Scientist: How does a nanobody hold a surface that mixes charged side chains, exposed backbone and a few greasy spots? That is the problem at this site on a bacterial propionate CoA-transferase.

The target sequence: MASPHQFSYFQAGGFDCSLLSFLEIGQDGSVNVSRLAATPHRTAGAGGFVDITSRAKRIIFSGNFNAGAKMHIENGKLVIDKEGKIAKIVPQVSQVSFSGRKAAQTGQDITYVTERCVMKLLEGQLTVTEIAPGIDLQRDIIAQASGALHVAPNLKTMDAVLFHDSPMGLKL

The starting nanobody: QVQLQESGGGLVQPGGSLRLSCAASGTDPRLTSPGWYRQAPGKERELVASISSSGKITYAESVEGRFTISRDNVKNTLYLQMNSLKPEDTAMYYCRDAYRNSWGQGTQVTVSS

Co-folded model of the target and the binder:
Amino acid sequence: MASPHQFSYFQAGGFDCSLLSFLEIGQDGSVNVSRLAATPHRTAGAGGFVDITSRAKRIIFSGNFNAGAKMHIENGKLVIDKEGKIAKIVPQVSQVSFSGRKAAQTGQDITYVTERCVMKLLEGQLTVTEIAPGIDLQRDIIAQASGALHVAPNLKTMDAVLFHDSPMGLKL
Amino acid sequence: QVQLQESGGGLVQPGGSLRLSCAASGTDPRLTSPGWYRQAPGKERELVASISSSGKITYAESVEGRFTISRDNVKNTLYLQMNSLKPEDTAMYYCRDAYRNSWGQGTQVTVSS
Repeated sequence: MASPHQFSYFQAGGFDCSLLSFLEIGQDGSVNVSRLAATPHRTAGAGGFVDITSRAKRIIFSGNFNAGAKMHIENGKLVIDKEGKIAKIVPQVSQVSFSGRKAAQTGQDITYVTERCVMKLLEGQLTVTEIAPGIDLQRDIIAQASGALHVAPNLKTMDAVLFHDSPMGLKL
Repeated sequence: QVQLQESGGGLVQPGGSLRLSCAASGTDPRLTSPGWYRQAPGKERELVASISSSGKITYAESVEGRFTISRDNVKNTLYLQMNSLKPEDTAMYYCRDAYRNSWGQGTQVTVSS
């Protein structure tokens, strides 16, 4: 059955926020998106994915940190049972659906959320700003990314309430 | 939280100078990744200058050598010294802290004879 928490995250992002999934995130913040969030199209006078991302004051990309990991939540902490083998944080995305370089130039508000961490685009560089409780920065994030990741000087822990009683997919 | 307030904009002749200020206030007024952006009418907002969290300074190519970004961490204030102003520098100038994605309201700079 569908998780009610997934629906709640989407509604929190209403008119001022776009929630999108990602297949890959590049070290310059570029994104190769899945089509799960919306189907882009252009017809006369029609809106769509392009209109949403162009007009959104805030964009949130969400998805799993890598592919193939198995994990669970224990006492408000994320525990990785089996590490994934396919990196989704890469040096350069295989297809650019969203340009990180353009976003940096215009100062667009972009947040990248995974079950392990929250990242921002700071001075053109993908930067870890929060980590999940139970996650080791070096072992579980830096070592597991294929592309370079910067770390914010005042790194925070993600809110522990996100790690209660439900699978942490971060498919907002 | 941080609130940003720009000041120092105005009308100036080509070749003139202006100094913009951005005062940070609020419960946590520290600036982590501060920068200046500008937006001219009908154009996209663009980065002018920024200071990274490590202190590295970046300038847009169009302003390098003419503009100087600086900050005062005691006063929690960001500055932009703008020299040799040109008509194409006419824009609304915004202060931002990229780490928090906090923006000021903007200050207008108009370079015209």

Colleague: Every structure and binding verdict here comes from computation, with no measurement behind it. Numbering runs sequentially along each chain, not by an antibody scheme.

The binder's framework meets the end of a target helix and the following loop. Its Glu44 forms a salt bridge with target Lys102, while its Arg45 and Leu47 hydrogen-bond to the backbone there. In CDR3, Arg96 bonds to the backbone of target Gly107, Asn101 to target Asp109, and Tyr99 to target Asn154.

Scientist: Each trial is compared with the parent sequence, the best design so far. What does Ser52 to Ala do in the binder's CDR2?

Colleague: Predicted affinity is essentially unchanged. Both side chains rest against target Glu123, so the hydroxyl seems to add little here. The parent keeps serine.

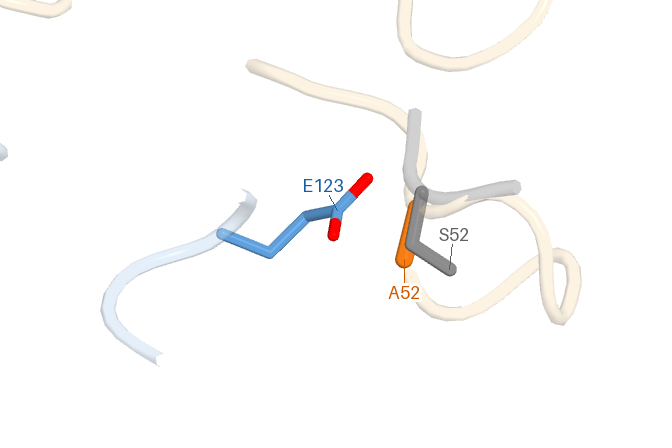
Ser52 to Ala beside target Glu123, with the old side chain gray, the new one orange and target residues blue. Only one of the repeated predictions is pictured each time, with dashes for its possible hydrogen bonds; a bond that most other predictions lack is treated as absent in the text.

Scientist: What about Ser50 to Asp in CDR2, with Tyr99 to Phe?

Colleague: Predicted affinity is much lower, and the binder has no reliable placement. Ser50 has no steady contact to lose, but aspartate may bring negative charge near target Glu123, and phenylalanine lacks tyrosine's hydrogen-bonding hydroxyl. Either could be responsible.

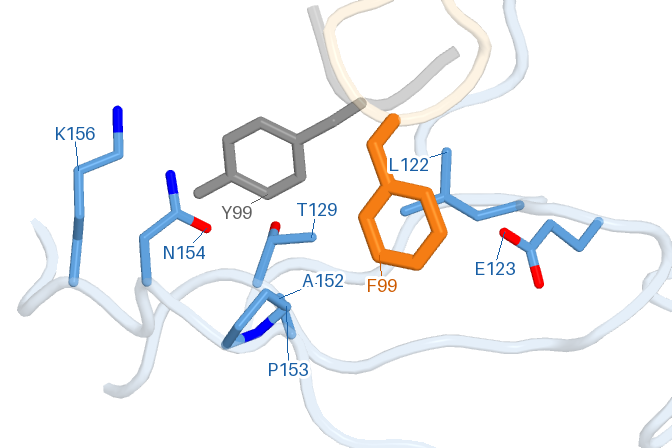
Tyr99 to Phe, with target Thr129, Ala152 and Asn154.

Scientist: And in CDR1, Thr32 to Asp with Pro34 to Thr?

Colleague: The pair is computed to be favorable and enters the parent sequence. Thr32 grazes target Pro153 and Asn154, and aspartate only the latter. Thr34 brushes target Glu123, where proline has no steady contact, and binder Glu44 gains contact with target Thr106. These small changes don't explain the gain or show which substitution supplies it.

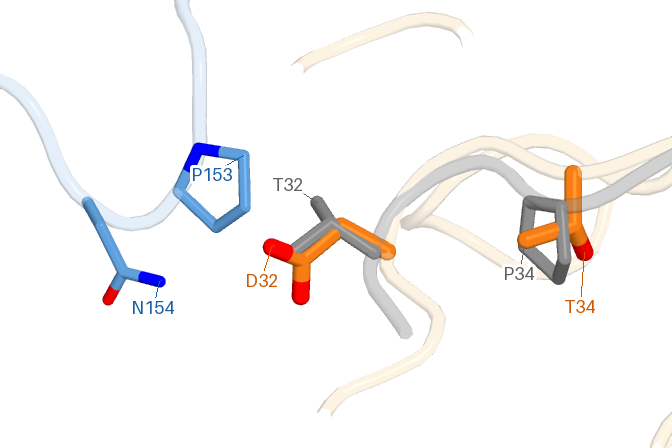
Thr32 to Asp and Pro34 to Thr, with target Pro153 and Asn154.

Scientist: How does Ala98 to Asp fare in CDR3?

Colleague: It is computed to be strongly unfavorable, with no dependable bound arrangement. Alanine lies just within reach of target Lys120, Leu122 and Glu123. A larger, charged group plausibly crowds the leucine and repels the glutamate.

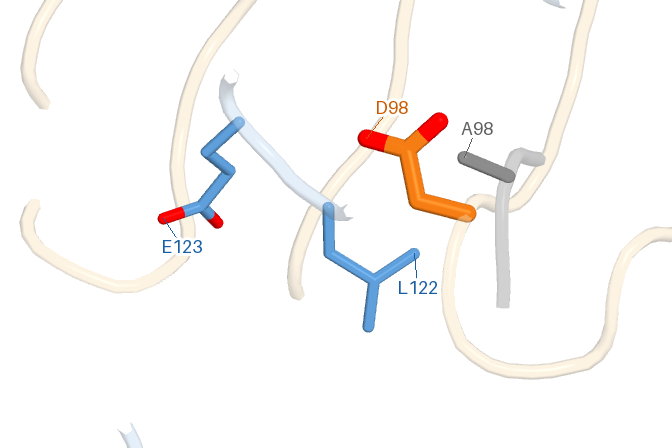
Ala98 to Asp near target Leu122 and Glu123.

Scientist: What comes of Ile51 to Asp in CDR2, plus Tyr99 to Thr?

Colleague: Predicted affinity stays about level, so neither is kept. Position 51 loses its faint contact with target Glu123. Tyr99, which in this parent leans on target Thr129, gives way to a threonine that only skims target Lys120 and Leu122. New hydrogen bonds, from binder Tyr37 to target Glu123 and binder Ser52 to target Gln125, may compensate.

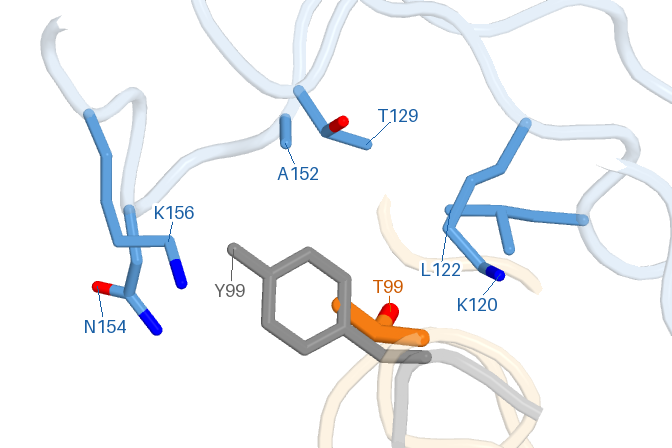
Tyr99 to Thr, with target Lys120, Leu122 and Thr129.

Scientist: And Tyr99 to Met by itself?

Colleague: Predicted affinity is higher, and Met99 joins the parent sequence. It keeps tyrosine's contact with target Thr129 and adds target Leu122. A flexible, nonpolar chain probably settles between these strand residues better than a rigid ring.

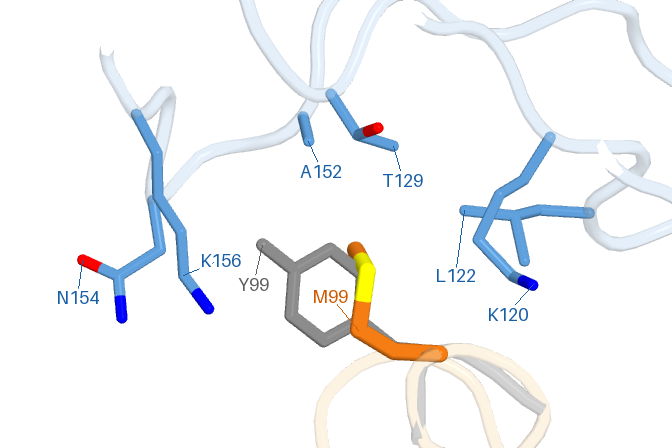
Tyr99 to Met, with target Leu122 and Thr129.

Scientist: What happens with Thr34 to Ile and Asn101 to His?

Colleague: Together they give much lower predicted affinity. Position 34 still only brushes target Glu123. Histidine stays against target Asp109 but trades asparagine's hydrogen bond there for one to target Lys120, while binder Arg96 gains a bond to the backbone of target Gln108. Losing the Asp109 bond may be costly, though isoleucine could also be responsible.

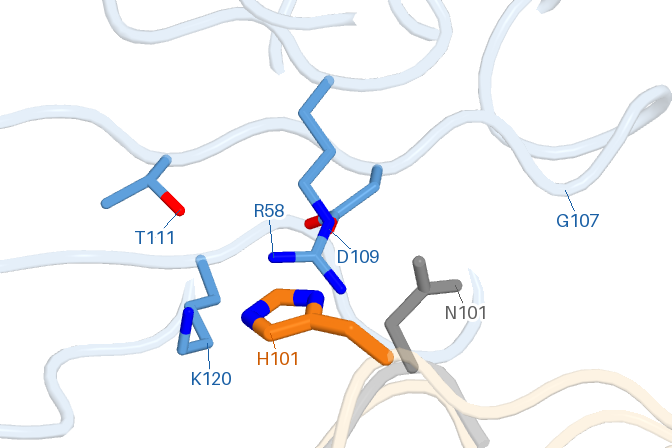
Asn101 to His, with target Asp109 and Lys120.

Scientist: Suppose Ser50 goes to Leu?

Colleague: That is computed to be unfavorable. Serine lightly touches target Glu123 in this parent, whereas leucine presses against it, and the backbone of binder Ser53 gains a bond to it. Covering a carboxylate with hydrocarbon may displace water without replacing its hydrogen bonds.

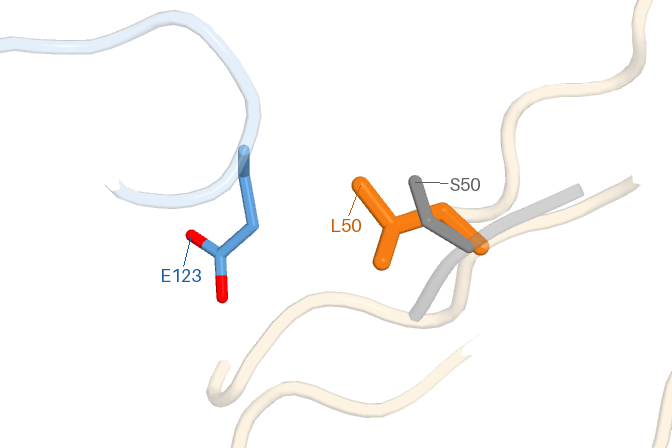
Ser50 to Leu beside target Glu123.

Scientist: What does Met99 to Trp do?

Colleague: Predicted affinity is far lower. Tryptophan keeps methionine's contact with target Leu122 but loses Thr129, and a new bond from the binder's Ser53 backbone to target Glu123 does not make up for it. The broad ring system probably fits this patch poorly.

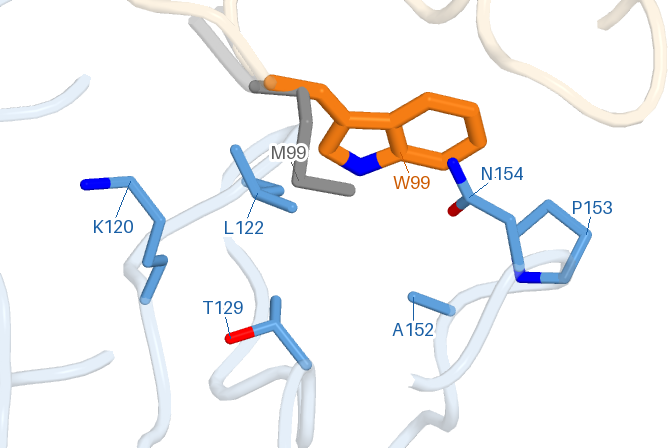
Met99 to Trp, with target Leu122 and Thr129.

Scientist: And Ser50 to Met?

Colleague: Here predicted affinity is lower. Like leucine, methionine turns serine's light touch on target Glu123 into close packing. Flexibility doesn't help, which suggests that nonpolar bulk is the trouble.

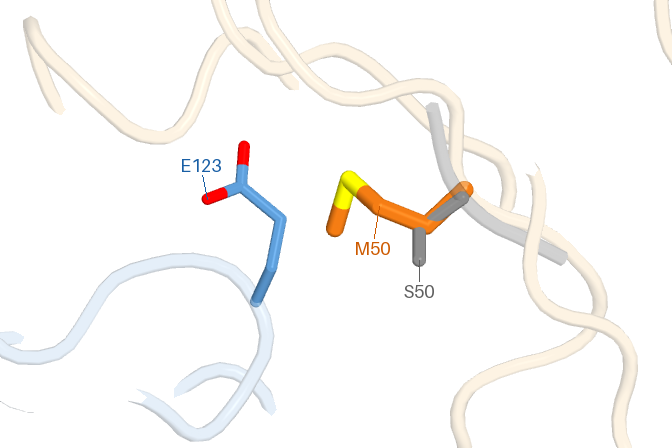
Ser50 to Met beside target Glu123.

Scientist: How about restoring two starting residues, Thr34 to Pro and Met99 to Tyr?

Colleague: The combination is computed to be highly unfavorable. Proline loses the faint contact with target Glu123, and binder Leu47 stops packing against target Gln105. Tyrosine reaches target Ala152 and Asn154 as well as methionine's partners, so broader contact is no guarantee. The earlier single substitution suggests tyrosine explains some of the loss, but proline's share is not isolated.

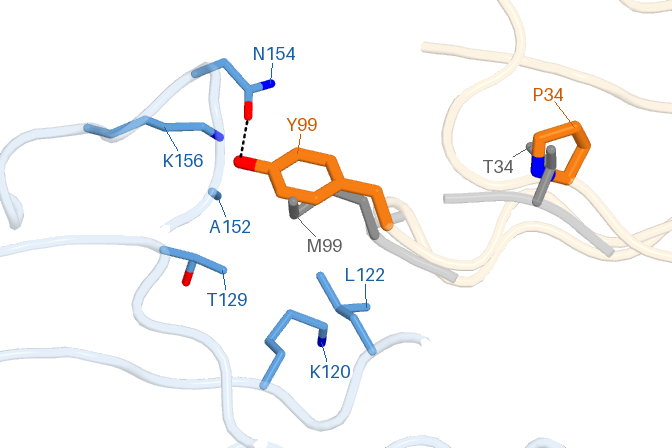
Met99 to Tyr and Thr34 to Pro, with target Leu122, Thr129, Ala152 and Asn154.

Scientist: What about Ser50 to Leu alongside Lys56 to Arg in CDR2?

Colleague: Predicted affinity is lower than the parent's. Leucine again lies against target Glu123, and position 56 swaps a glancing contact with target Gln125 for one with Glu123, forming no salt bridge. Leucine alone is also unfavorable, and arginine offers no rescue.

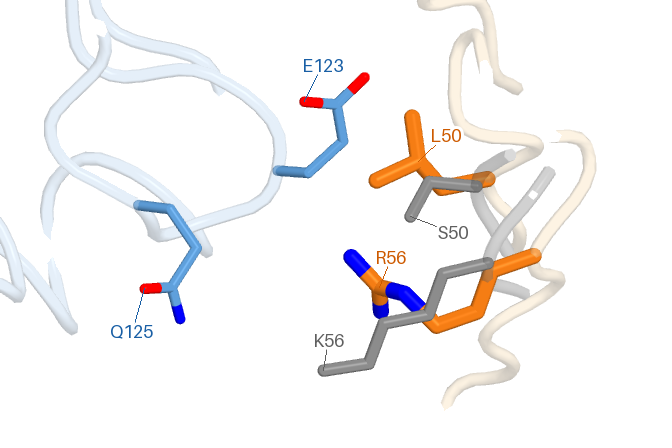
Ser50 to Leu and Lys56 to Arg, with target Glu123 and Gln125.

Scientist: And Ile51 to Val?

Colleague: It is computed to be neutral, so isoleucine stays. Both only graze target Glu123, and the missing carbon seems to matter little.

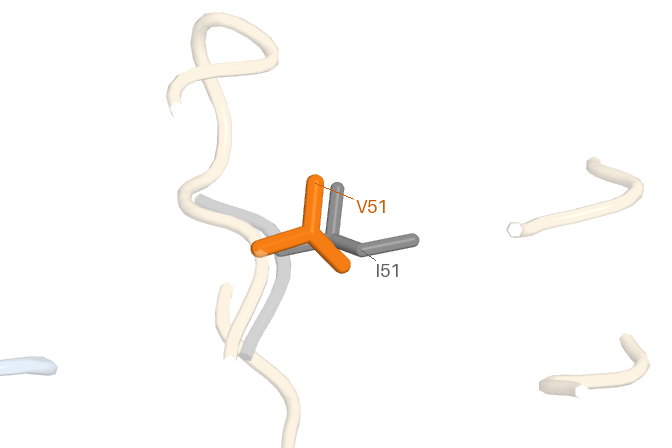
Ile51 to Val, with no target residue near enough to draw.

Scientist: What follows from Arg96 to Tyr with Ala98 to Gln?

Colleague: Predicted affinity is sharply lower, and the complex has no trustworthy geometry. The pair removes the arginine that bonds to the backbone of target Gly107, and adds bulk where alanine skims target Lys120 and Leu122. Either could disrupt binding.

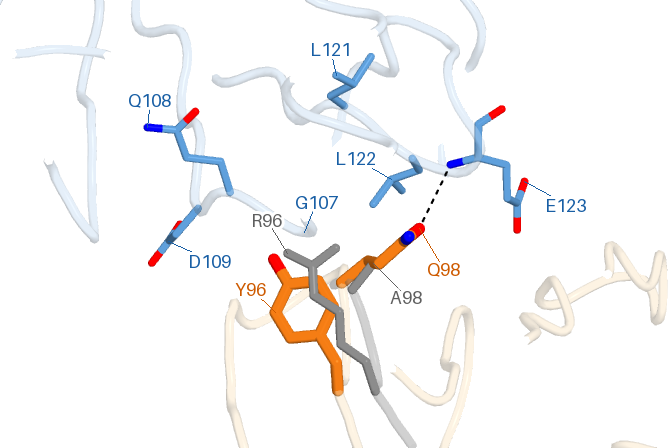
Arg96 to Tyr and Ala98 to Gln, with target Gly107, Gln108, Leu122 and Glu123.

Scientist: And Ala98 to Ile alone?

Colleague: That substitution is computed to be very unfavorable. Its contacts remain faint, shifting from target Lys120 and Leu122 to Leu122 and Glu123, and don't explain so large a loss. Since charged and nonpolar replacements both do badly, I infer that room is limited.

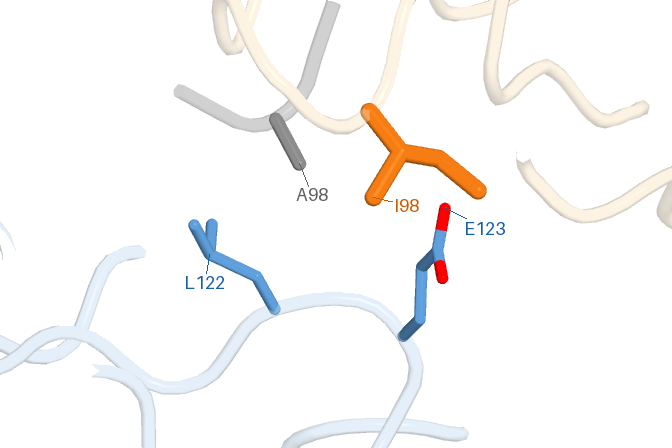
Ala98 to Ile near target Leu122 and Glu123.

Scientist: What does Ser52 to Ala do in the current parent?

Colleague: Predicted affinity is higher, and Ala52 is carried forward. Its contact moves from target Glu123 to Gln125. Binder Asp32 now rests on target Pro153, binder Ser33 meets target Leu122, and binder Tyr37 hydrogen-bonds to target Glu123. The substitution is neutral in the starting design, so its benefit seems to depend on the changes at 32, 34 or 99, perhaps through a small reseating of the binder.

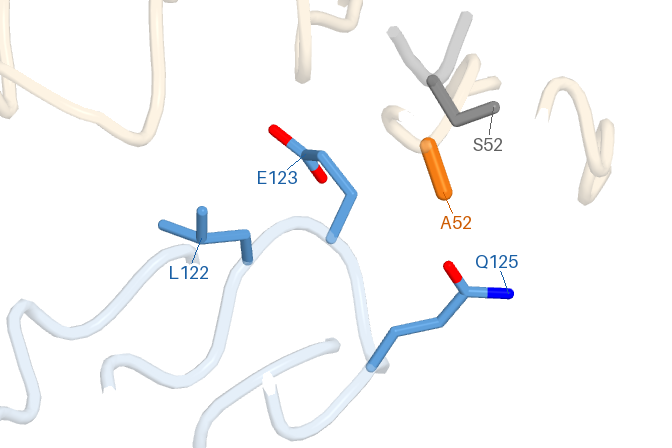
Ser52 to Ala, with target Leu122, Glu123 and Gln125.

Scientist: And Met99 to Leu?

Colleague: Predicted affinity hardly moves, and methionine stays. Both lie against target Leu122 and Thr129, suggesting that size and nonpolar character matter more than the sulfur.

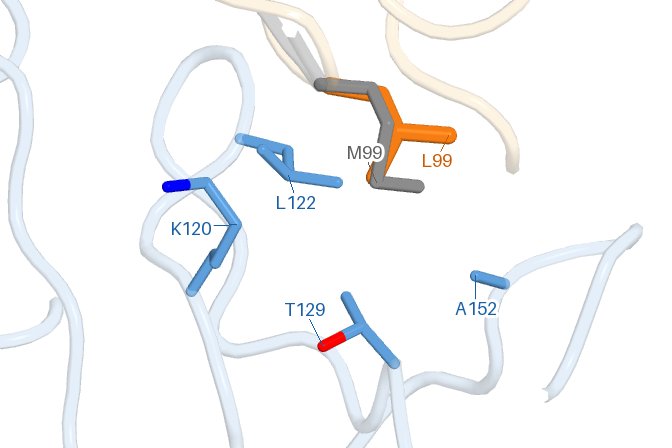
Met99 to Leu, with target Leu122 and Thr129.

Scientist: Which design is best overall?

Colleague: It carries Thr32 to Asp, Pro34 to Thr, Ser52 to Ala and Tyr99 to Met. Its predicted affinity is much higher than the starting design's, and its interface is modelled with confidence.

Its sequence: QVQLQESGGGLVQPGGSLRLSCAASGTDPRLDSTGWYRQAPGKERELVASIASSGKITYAESVEGRFTISRDNVKNTLYLQMNSLKPEDTAMYYCRDAMRNSWGQGTQVTVSS

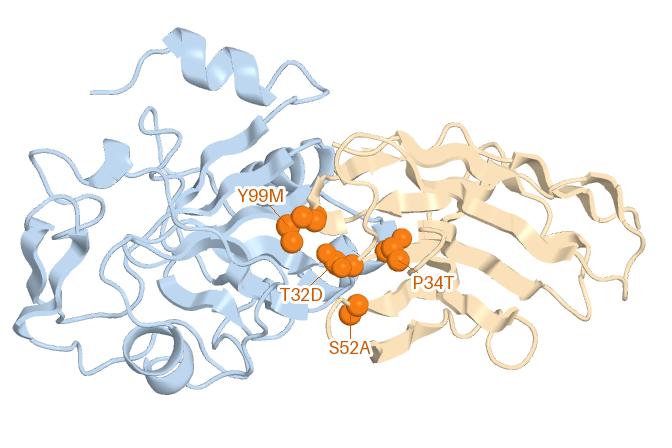
The final complex, with the target pale blue, the binder pale orange and side chains that differ from the start as orange spheres.

Scientist: So what does this target want from a binder?

Colleague: The predictions favor polar anchors alongside a modest nonpolar contact. Binder Glu44 pairs with target Lys102, and binder Arg45, Leu47 and Trp103 hold the stretch from target Gln105 to Gly107, though no trial varies them. Binder Arg96 bonds to the target's Gly107 and Gln108 backbone and forms a salt bridge with its Glu123, which also bonds to binder Tyr37. Binder Asn101 supplies an amide for target Asp109.

At binder position 99, they favor methionine or leucine against target Leu122 and Thr129, over tyrosine or tryptophan. They favor Asp32 and Thr34 as a pair, and small side chains near target Glu123 and Gln125: Ser50, Ala98 and, in this background, Ala52. They weigh against nonpolar bulk at 50 and against larger or acidic residues at 98.